Mutational review of a minibinder against Hibiscus syriacus methionine S-methyltransferase

The starting design was an 82-residue minibinder that laid two helices against methionine S-methyltransferase from Hibiscus syriacus, whose sequence here may represent a single domain. All structures and binding outcomes described here were computed, not measured.

Target sequence: MDPESVCFMAREIIILRRLDHPNVMKLEGLITSGASGSLCLIFEYMARDLAELIAAPTIKFTEAQIKCYMQQLLRGLNHCHSHGVLHRDIKGSNLLIDCNGNLKIGKFGLATFFHPNQTKDLSWKKEKDFGFCLV

Starting binder: GPVYYVGGKEYRSKEELAAAMSAQAAKEQMKMIIDHVKEQDKETREALKVVANFYFSVMKENGMSDKEIEKLKKEFEKKKNQ

Computed backbone of the complex, before any changes:
């Protein structure tokens, strides 16, 4: 694992440790992988991501279910923003669904500690576009 | 249960395999971290301490001597504070 990658992951770890919310993925632990000793982050098990569910031909969402998922996403994202964290990569493959139907924001690899004045950030616009795609 | 083979050694789980392989490589990763920590800003240096402590735990669990681990810990702390 190269020095920049380790530093990047170290910052991701401290970002995730600042966050504690039902709609944000919880970092459970660390392991090394392969002969390289590369760092791997271990998260709670999540059955699927939202992109998979939307693409599945046998799965249909009611308007109420879509609204529920959007509310969960916004709660999780509000938690991140209130703790000075901007995710910056909100999309269906980064929104994980557990076996109880809880939505959790994952994959903080592009996240940063950030200024609250960035409420006009493209992440908010991408969220709205993602929500319309769910319908 | 499933059995995994790496380098002629037999392991009973992916977790056992990952731990054994990590022990071998963890020292090299720590030396790389030590070599680069002084170049990082204060926030990143503190973040790297979390990673370093994890690698030290991997080394210990897989039989590396306390003397060797302490040497690496001292080097890391020295560089981190530069």
């Amino acid at each position: 694992m190269d020095p920049e990658s380790v530093c990047f992951m170290a910052r991701e770890i401290i970002i995730l440790r600042r966050l504690d919310h039902p709609n944000v993925m919880k970092l459970e632990g660390l392991i090394t992988s392969g002969a390289s000793g590369s760092l791997c982050l271990i998260f709670e098990y999540m059955a699927r991501d939202l992109a998979e569910l939307i693409a599945a031909p046998t799965i249909k969402f009611t308007e109420a279910q879509i609204k529920c998922y959007m509310q969960q996403l916004l709660r999780g994202l509000n938690h991140c923003h209130s703790h000075g964290v901007l995710h910056r990569d909100i999309k269906g493959s980064n929104l994980l669904i557990d076996c109880n139907g809880n939505l959790k924001i994952g994959k903080f690899g592009l996240a940063t500690f950030f200024h609250p004045n960035q409420t006009k950030d493209l992440s908010w616009k991408k969220e709205k576009d993602f929500g319309f795609c769910l319908v | 249960g499933p059995v995994y083979y790496v380098g002629g050694k037999e392991y009973r789980s992916k977790e056992e395999l990952a731990a054994a392989m990590s022990a071998q490589a963890a020292k090299e990763q720590m030396k790389m971290i030590i070599d680069h920590v002084k170049e990082q800003d204060k926030e990143t240096r503190e973040a790297l301490k979390v990673v370093a402590n994890f690698y030290f735990s991997v080394m210990k669990e897989n039989g590396m001597s306390d003397k060797e681990i302490e040497k690496l810990k001292k080097e890391f702390e020295k560089k981190k504070n530069q």

The binder's first helix placed Met32, Ile33 and His36 against the start of the target chain, around Pro3 and Val6. Its second helix followed a target helix, with Thr44, Ala47, Leu48 and Val51 covering Cys7, Ala10, Arg11 and Ile14. Further along, binder Phe54 and Tyr55 reached the target strands near Thr32 and Leu39.

Each step was compared with the reference, the best design up to that point, which was initially the starting design. Mutations always refer to the binder.

Step 1. Gln29Glu/Gln40Ile/Glu43Asp changed three polar residues. Gln29 had hydrogen-bonded to the backbone of target Ser36 and rested on Gly37, while Gln40 had touched target Cys7 and Glu43 target Phe113. The combination was predicted to impair binding. The binder adopted a different pose, with Glu29 against target Phe8 and salt-bridged to Arg11, Ile40 without a steady partner, and Asp43 grazing target Leu30. The new charge pair apparently did not make up for the original arrangement.

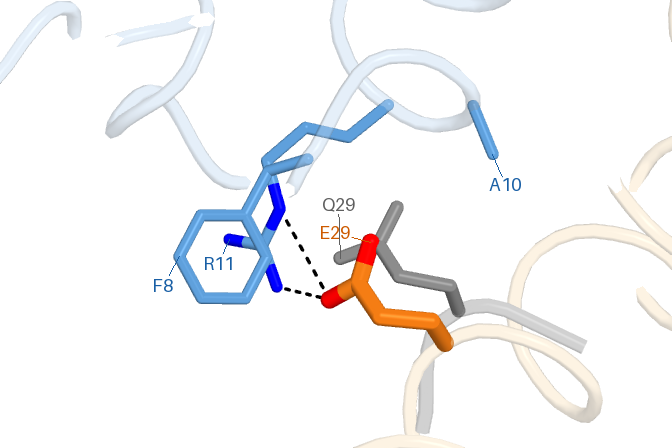
Gln29Glu near target Phe8, Ala10 and Arg11, with the old binder laid onto the new pose, the old side chain gray, the new one orange and target residues blue. Here and below, any dashes link polar atoms that lie close in one sampled model; the text follows the consensus of the predictions, so the two can differ.

Step 2. Ala25Tyr/Ala47Phe put aromatic rings at two small positions. Ala25 had brushed the target loop from Ala35 to Gly37, and Ala47 had sat against target Ala10 and Ile14. The modelled interface deteriorated sharply. No reliable pose emerged, possibly because a ring could not fit where the two helices passed so closely at position 47.

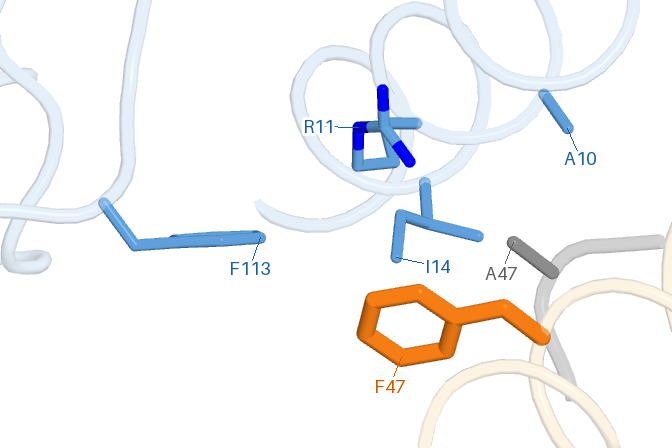
Ala47Phe overlaid on the reference pose, near target Ala10, Arg11, Ile14 and Phe113.

Step 3. Met21Ala/Tyr55Asp altered a loop residue touching target Ala35 and a tyrosine that lay on target Thr32 and hydrogen-bonded to the Gly37 backbone. The pair was predicted to be strongly deleterious. The binder's placement became uncertain. Both mutations removed packing surface, and aspartate was probably too short to replace the tyrosine's hydrogen bond.

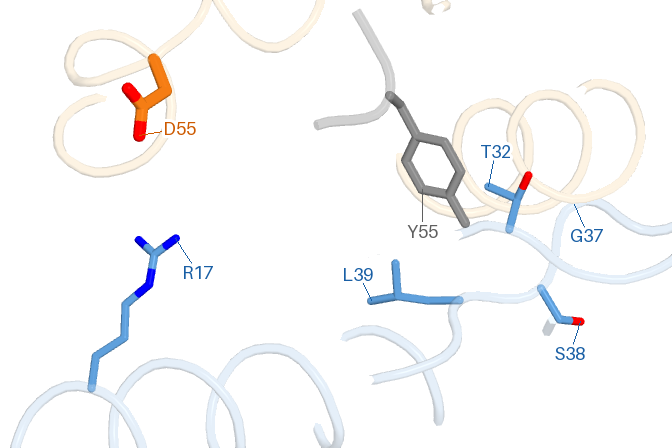
Tyr55Asp overlaid on the reference pose, near target Thr32, Gly37 and Leu39.

Step 4. Ile33Met/Ala47Phe/Phe54Trp changed three hydrophobic contacts: Ile33 with target Val6, Ala47 with target Ala10 and Ile14, and Phe54 with target Leu30, Ile31, Thr32 and Leu39. Predicted binding was greatly impaired, and no dependable complex formed in the model. The recurrence of Phe47 strengthened the suspicion of crowding there, although the larger tryptophan or more flexible methionine could also have contributed.

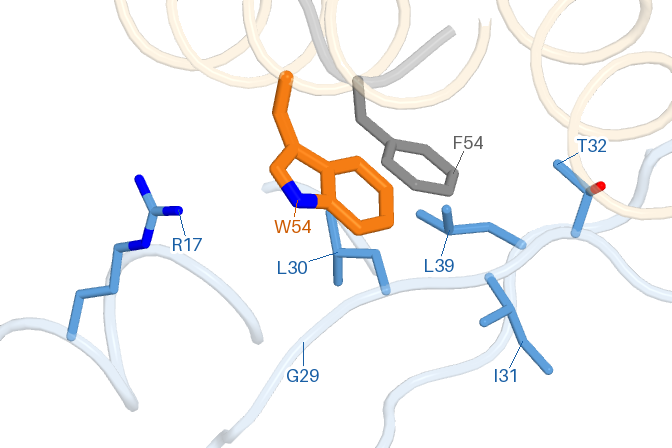
Phe54Trp overlaid on the reference pose, near target Leu30, Ile31, Thr32 and Leu39.

Step 5. Ile33Leu/Glu43Phe reshaped the side chain on target Val6 and replaced the acid beside target Phe113 with a ring. These mutations were predicted to impair binding severely. The model could not settle on a pose, so there was no evidence of aromatic stacking with Phe113. The earlier contacts did not explain so large a loss.

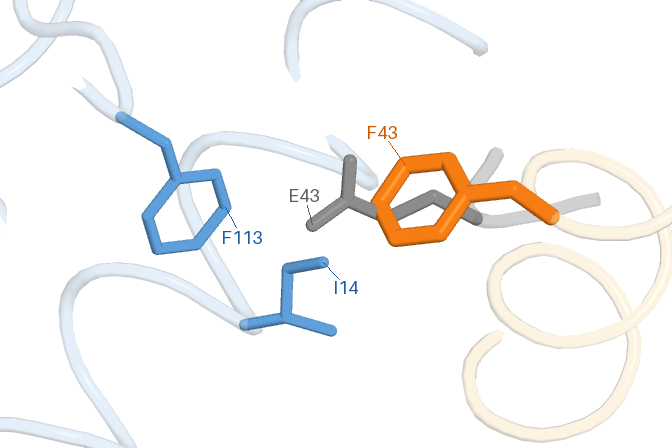
Glu43Phe overlaid on the reference pose, near target Ile14 and Phe113.

Step 6. Ile33Thr/Leu48Tyr/Phe54Val replaced Ile33 on target Val6, Leu48 on target Val6, Cys7 and Ala10, and Phe54 on the target strands. A large deterioration of the modelled interface followed, leaving no trustworthy pose. Two hydroxyl groups had entered a mostly nonpolar patch, and valine offered much less surface than phenylalanine; either could have mattered.

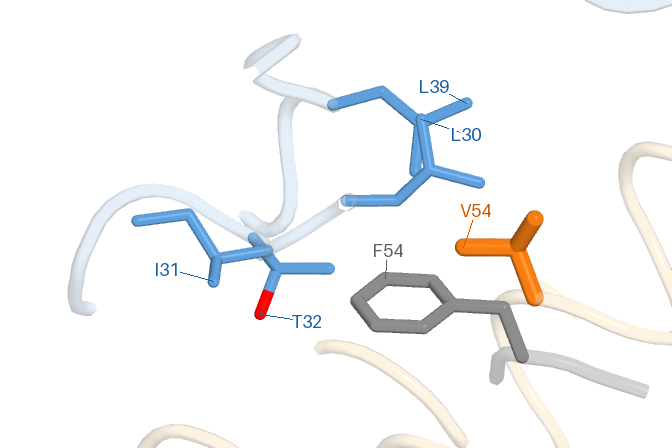
Phe54Val with target Leu30, Ile31, Thr32 and Leu39.

Step 7. Ala18Lys/Leu48Phe combined a loop position that had no steady target contact with the leucine covering target Val6, Cys7 and Ala10. The change was predicted to be deleterious. Lys18 remained unengaged, and Phe48 met target Ile13 and Ile14 in a different pose. This suggested that the ring fitted the leucine's original site poorly.

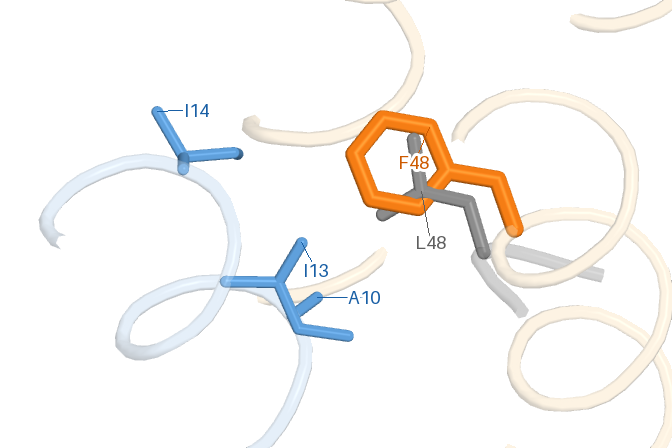
Leu48Phe near target Ala10, Ile13 and Ile14, with the old binder laid onto the new pose.

Step 8. Met32Gln/Tyr55Asn introduced two amides. Met32 had covered target Asp2, Pro3 and Val6, while Tyr55 had engaged target Thr32 and Gly37. The modelled interface deteriorated greatly, with no well-defined placement of the binder. A plausible cause was the loss of nonpolar packing from both helices at once.

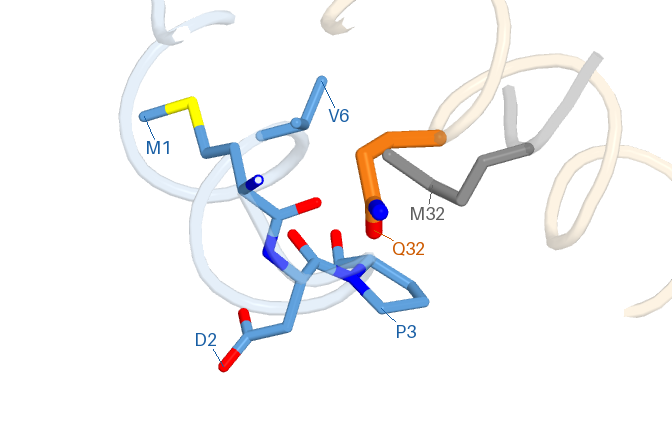
Met32Gln overlaid on the reference pose, near target Met1, Asp2, Pro3 and Val6.

Step 9. Gln29Arg/Tyr55Met replaced the residues that hydrogen-bonded to the backbone of target Ser36 and Gly37, respectively. Together they were predicted to impair binding heavily. The pose was unresolved. Methionine retained hydrophobic character but lacked the hydroxyl, and arginine was longer than glutamine, so both links to this target loop may have been disturbed.

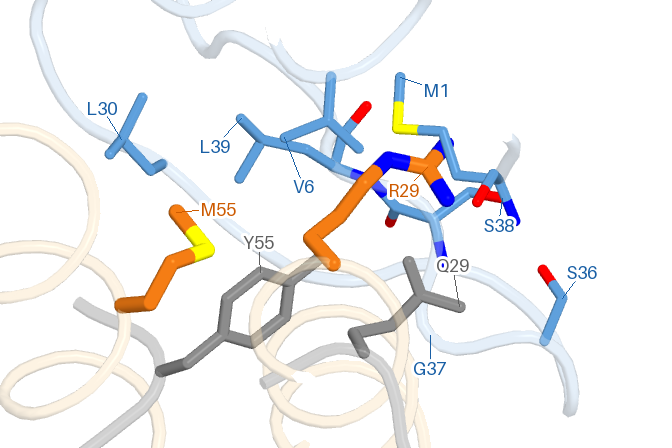
Gln29Arg/Tyr55Met overlaid on the reference pose, near target Ser36, Gly37, Ser38 and Leu39.

Step 10. Ala25Asp/Gln29Asn changed two residues facing the same target loop, which Ala25 had only skimmed and Gln29 had held at Ser36 and Gly37. The prediction was for impaired binding. In a different pose, Asp25 had no steady partner, and Asn29 hydrogen-bonded to target Arg11 and the Cys7 backbone. As in step 1, new polar contacts at position 29 seemed a poor exchange for the original fit.

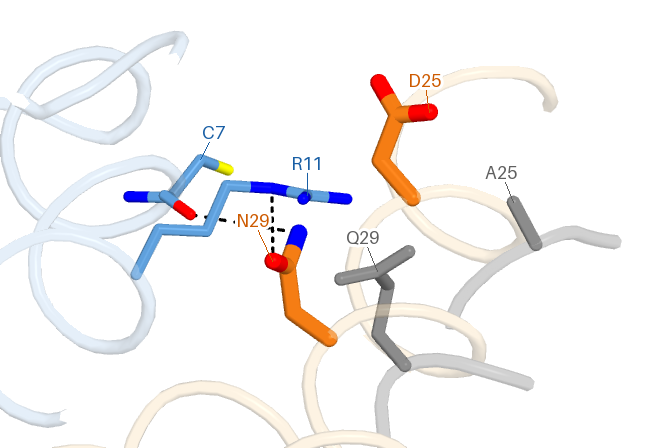
Ala25Asp/Gln29Asn near target Cys7 and Arg11, with the old binder laid onto the new pose.

Step 11. Glu43Tyr/Tyr55Lys altered opposite ends of the second helix, where Glu43 had met target Phe113 and Tyr55 had met target Thr32 and Gly37. This proved highly deleterious in the prediction, which gave no convincing pose. Lysine could donate a hydrogen bond but lacked the rigid ring that may have positioned the original one.

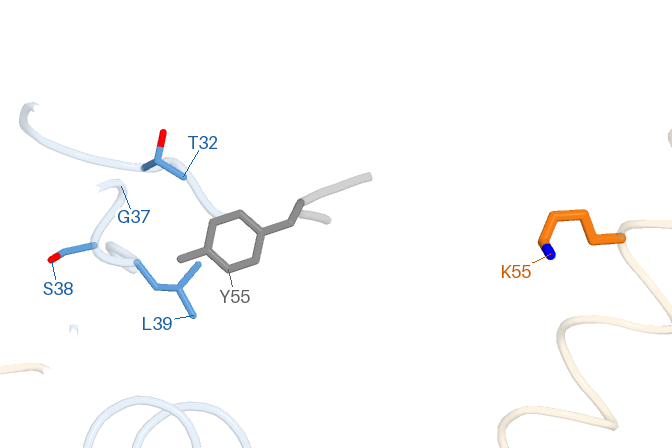
Tyr55Lys overlaid on the reference pose, near target Thr32, Gly37, Ser38 and Leu39.

Step 12. His36Met/Val51Met placed methionines where His36 had touched target Pro3 and Val51 had touched target Ala10 and Leu39. The modelled interface deteriorated markedly, and the binder's position could not be established. A long, flexible side chain may have suited the space at position 51 poorly, though the two mutations were not separated.

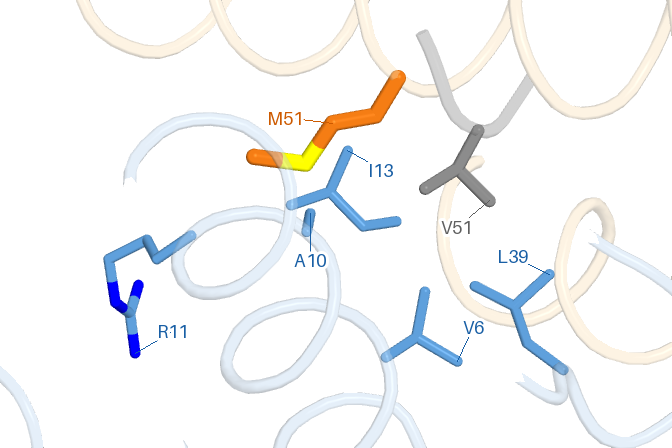
Val51Met overlaid on the reference pose, near target Val6, Ala10, Ile13 and Leu39.

Step 13. Glu43Ala/Leu48His trimmed the residue beside target Phe113 and put an imidazole in place of the leucine on target Val6, Cys7 and Ala10. Binding was predicted to be greatly impaired. No credible pose was found. Histidine was the third ring at position 48 to accompany a loss, consistent with a preference for an aliphatic side chain.

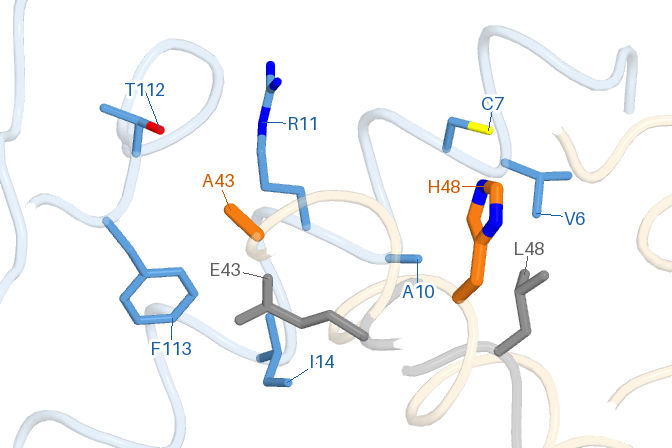
Glu43Ala/Leu48His with target Val6, Cys7, Ala10 and Phe113.

Step 14. Ala19Lys/Ala20Pro changed adjacent loop residues, neither of which had steady contact with the target. The pair was predicted to improve binding and became the reference. The pose shifted: Lys19 made backbone hydrogen bonds with target Thr32 and leaned on Ser33, while Pro20 lightly touched Thr32, Gly34 and Ala35. Binder Met21 reached target Thr32, and binder Val3 gained packing and a backbone hydrogen bond with target Tyr45. Binder Met32, Val51 and Tyr55 lost their contacts with target Val6, Leu39 and Thr32, respectively. Proline restricts backbone motion and may have prepared the loop for pairing with the target strand, but its share of the gain was not isolated.

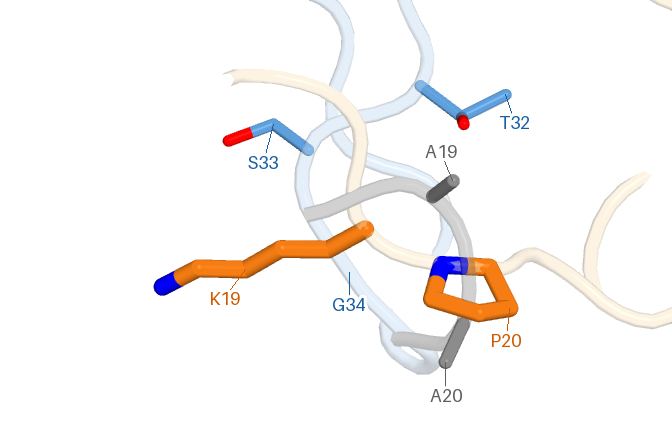
Ala19Lys/Ala20Pro with target Thr32, Ser33 and Gly34.

Step 15. His36Ile/Ala47Gly/Val51Ile revisited three helical positions. In the reference, His36 touched target Pro3, Ala47 touched target Ala10, Arg11 and Ile14, and Val51 touched target Val6 and Ala10. The modelled interface improved, and all three mutations were carried forward. Ile36 stayed on Pro3, Gly47 only grazed Ala10 and Ile14, and Ile51 spread across target Val6, Met9, Ala10, Ile13 and Leu39. Binder Asp41 gained a salt bridge with target Arg11, and binder Met32 traded target Asp2 for Val6. Binder Lys19 moved from target Ser33 to Gly34, and the backbone bond of binder Val3 disappeared. Glycine may have let the helices sit closer while the branched isoleucine filled a hydrophobic hollow, a reading that also fitted the results with Phe47 and Met51.

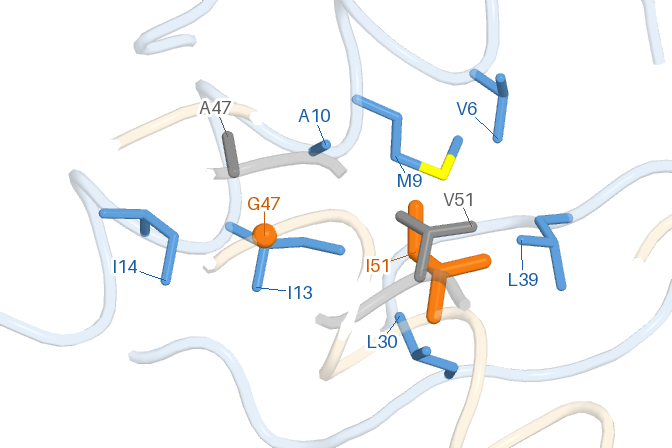
Val51Ile and Ala47Gly with target Val6, Met9, Ala10, Ile13, Ile14 and Leu39.

Step 16. Tyr5Phe/Pro20Lys/Phe54Tyr removed one hydroxyl, added another and replaced the loop proline. Tyr5 had made a backbone hydrogen bond with target Phe43, Pro20 had brushed target Thr32, and Phe54 had covered target Leu30, Ile31, Thr32 and Leu39. The set was predicted to be strongly deleterious. The pose shifted, and none of the new residues held a steady contact. Binder Lys19 and Met21 also lost target Thr32. A looser loop or an unwelcome hydroxyl at position 54 could each have been responsible.

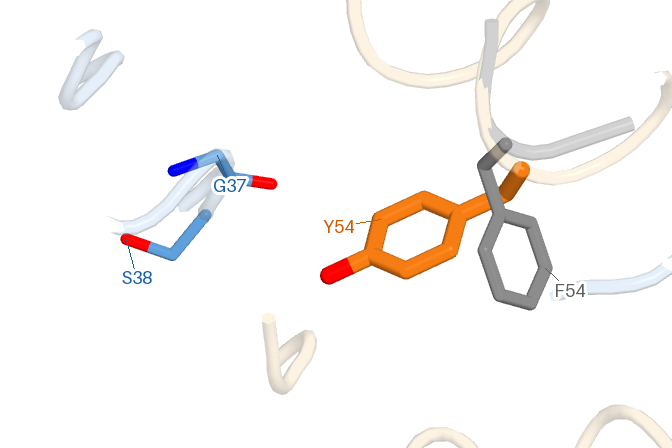
Phe54Tyr near target Gly37 and Ser38, with the old binder laid onto the new pose.

Step 17. Gln40Asp/Asp41Val changed the loop between the helices, where Gln40 rested on target Cys7 and Asp41 paired with target Arg11. The modelled interface deteriorated substantially. Neither replacement kept a steady contact. Binder Ile36 gained target Val6 and Cys7, but binder Ile33, Glu43 and Thr44 lost target Val6, Phe113 and Cys7, respectively. Moving the negative charge by one position did not preserve the salt bridge, suggesting that its exact placement mattered.

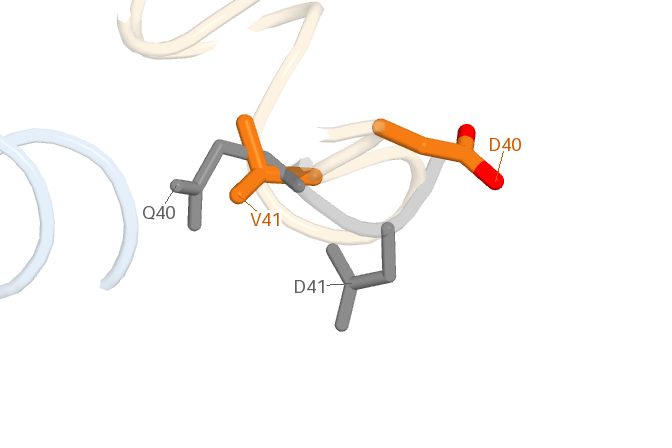
Gln40Asp/Asp41Val, with the old binder laid onto the new pose and no target residue close enough to be drawn.

Step 18. Phe54Leu/Tyr55Phe made two conservative replacements. Phe54 had lain across the target strands, and Tyr55 had touched target Leu39 while hydrogen-bonding to the Gly37 backbone. The mutations were predicted to impair binding severely, and no reliable pose remained. Both positions were still hydrophobic, which suggested that the ring at 54, the hydroxyl at 55, or both were needed.

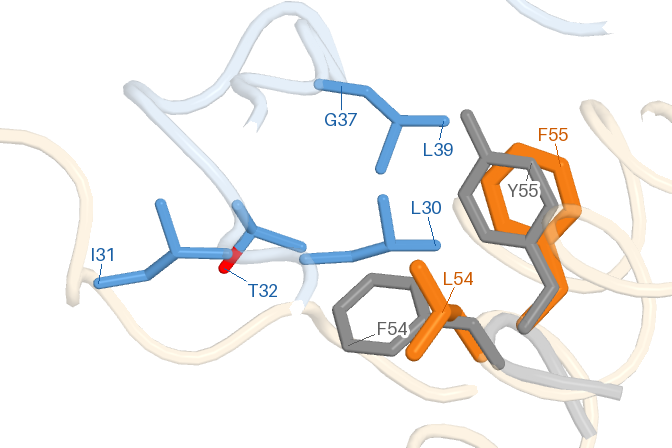
Phe54Leu/Tyr55Phe overlaid on the reference pose, near target Leu30, Thr32, Gly37 and Leu39.

Step 19. Tyr4Met/Tyr5Leu/Met21Leu changed three loop residues. Tyr4 had skimmed target Leu41 and Phe43, Tyr5 had bonded to the Phe43 backbone, and Met21 had touched target Thr32 and Gly37. The combination was predicted to be roughly neutral and was not retained. Met4 took over the backbone bond and met target Glu44 and Tyr45, Leu5 lay against target Cys40, and Leu21 kept the methionine's partners. Binder Pro2, Val3 and Lys19 gained packing contacts, while Tyr55 lost target Leu39. The binder's N-terminal segment seemed able to slide by a residue, perhaps because backbone pairing depends little on side chains.

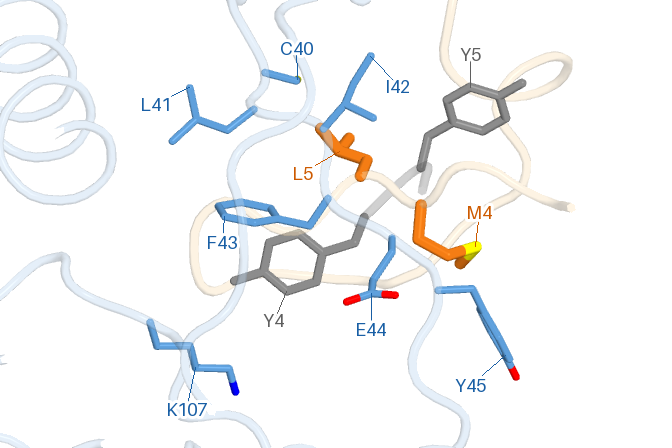
Tyr4Met/Tyr5Leu near target Cys40, Phe43, Glu44 and Tyr45.

The best design was the one from step 15, carrying Ala19Lys/Ala20Pro/His36Ile/Ala47Gly/Val51Ile. It was predicted to bind far better than the starting design, and its interface was modelled with confidence.

Final binder: GPVYYVGGKEYRSKEELAKPMSAQAAKEQMKMIIDIVKEQDKETREGLKVIANFYFSVMKENGMSDKEIEKLKKEFEKKKNQ

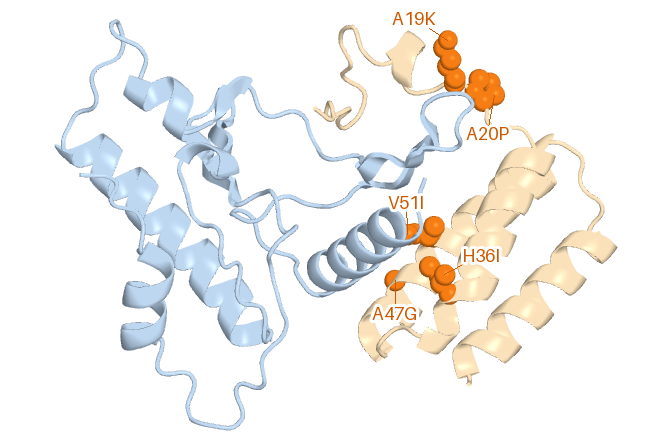
The whole final complex, with the target pale blue, the binder pale orange and side chains that differ from the start shown as orange spheres.

Every step changed several residues, so the preferences at single positions remained inferences. The predictions favored a closely fitted aliphatic surface over the target helix: binder Met32, Ile33 and Ile36 around target Pro3 and Val6, Leu48 on target Val6 and Ala10, and Ile51 reaching target Met9, Ile13 and Leu39, with a very small residue at binder position 47. On the target strands they favored binder Phe54 for its nonpolar ring and Tyr55 for its packing and hydrogen bond to the target Gly37 backbone.

Around that core, the predictions favored a Lys19–Pro20 binder loop bonding through its backbone to target Thr32, an acid at binder position 41 facing target Arg11, and binder Gln40 and Glu43 retained against target Cys7 and Phe113. Binder positions 4, 5 and 21 tolerated the hydrophobic replacements tried together. The predictions disfavored variants with rings at binder positions 47 or 48, with Gln29 replaced, or with any of the tested substitutes for Phe54 and Tyr55, even conservative ones.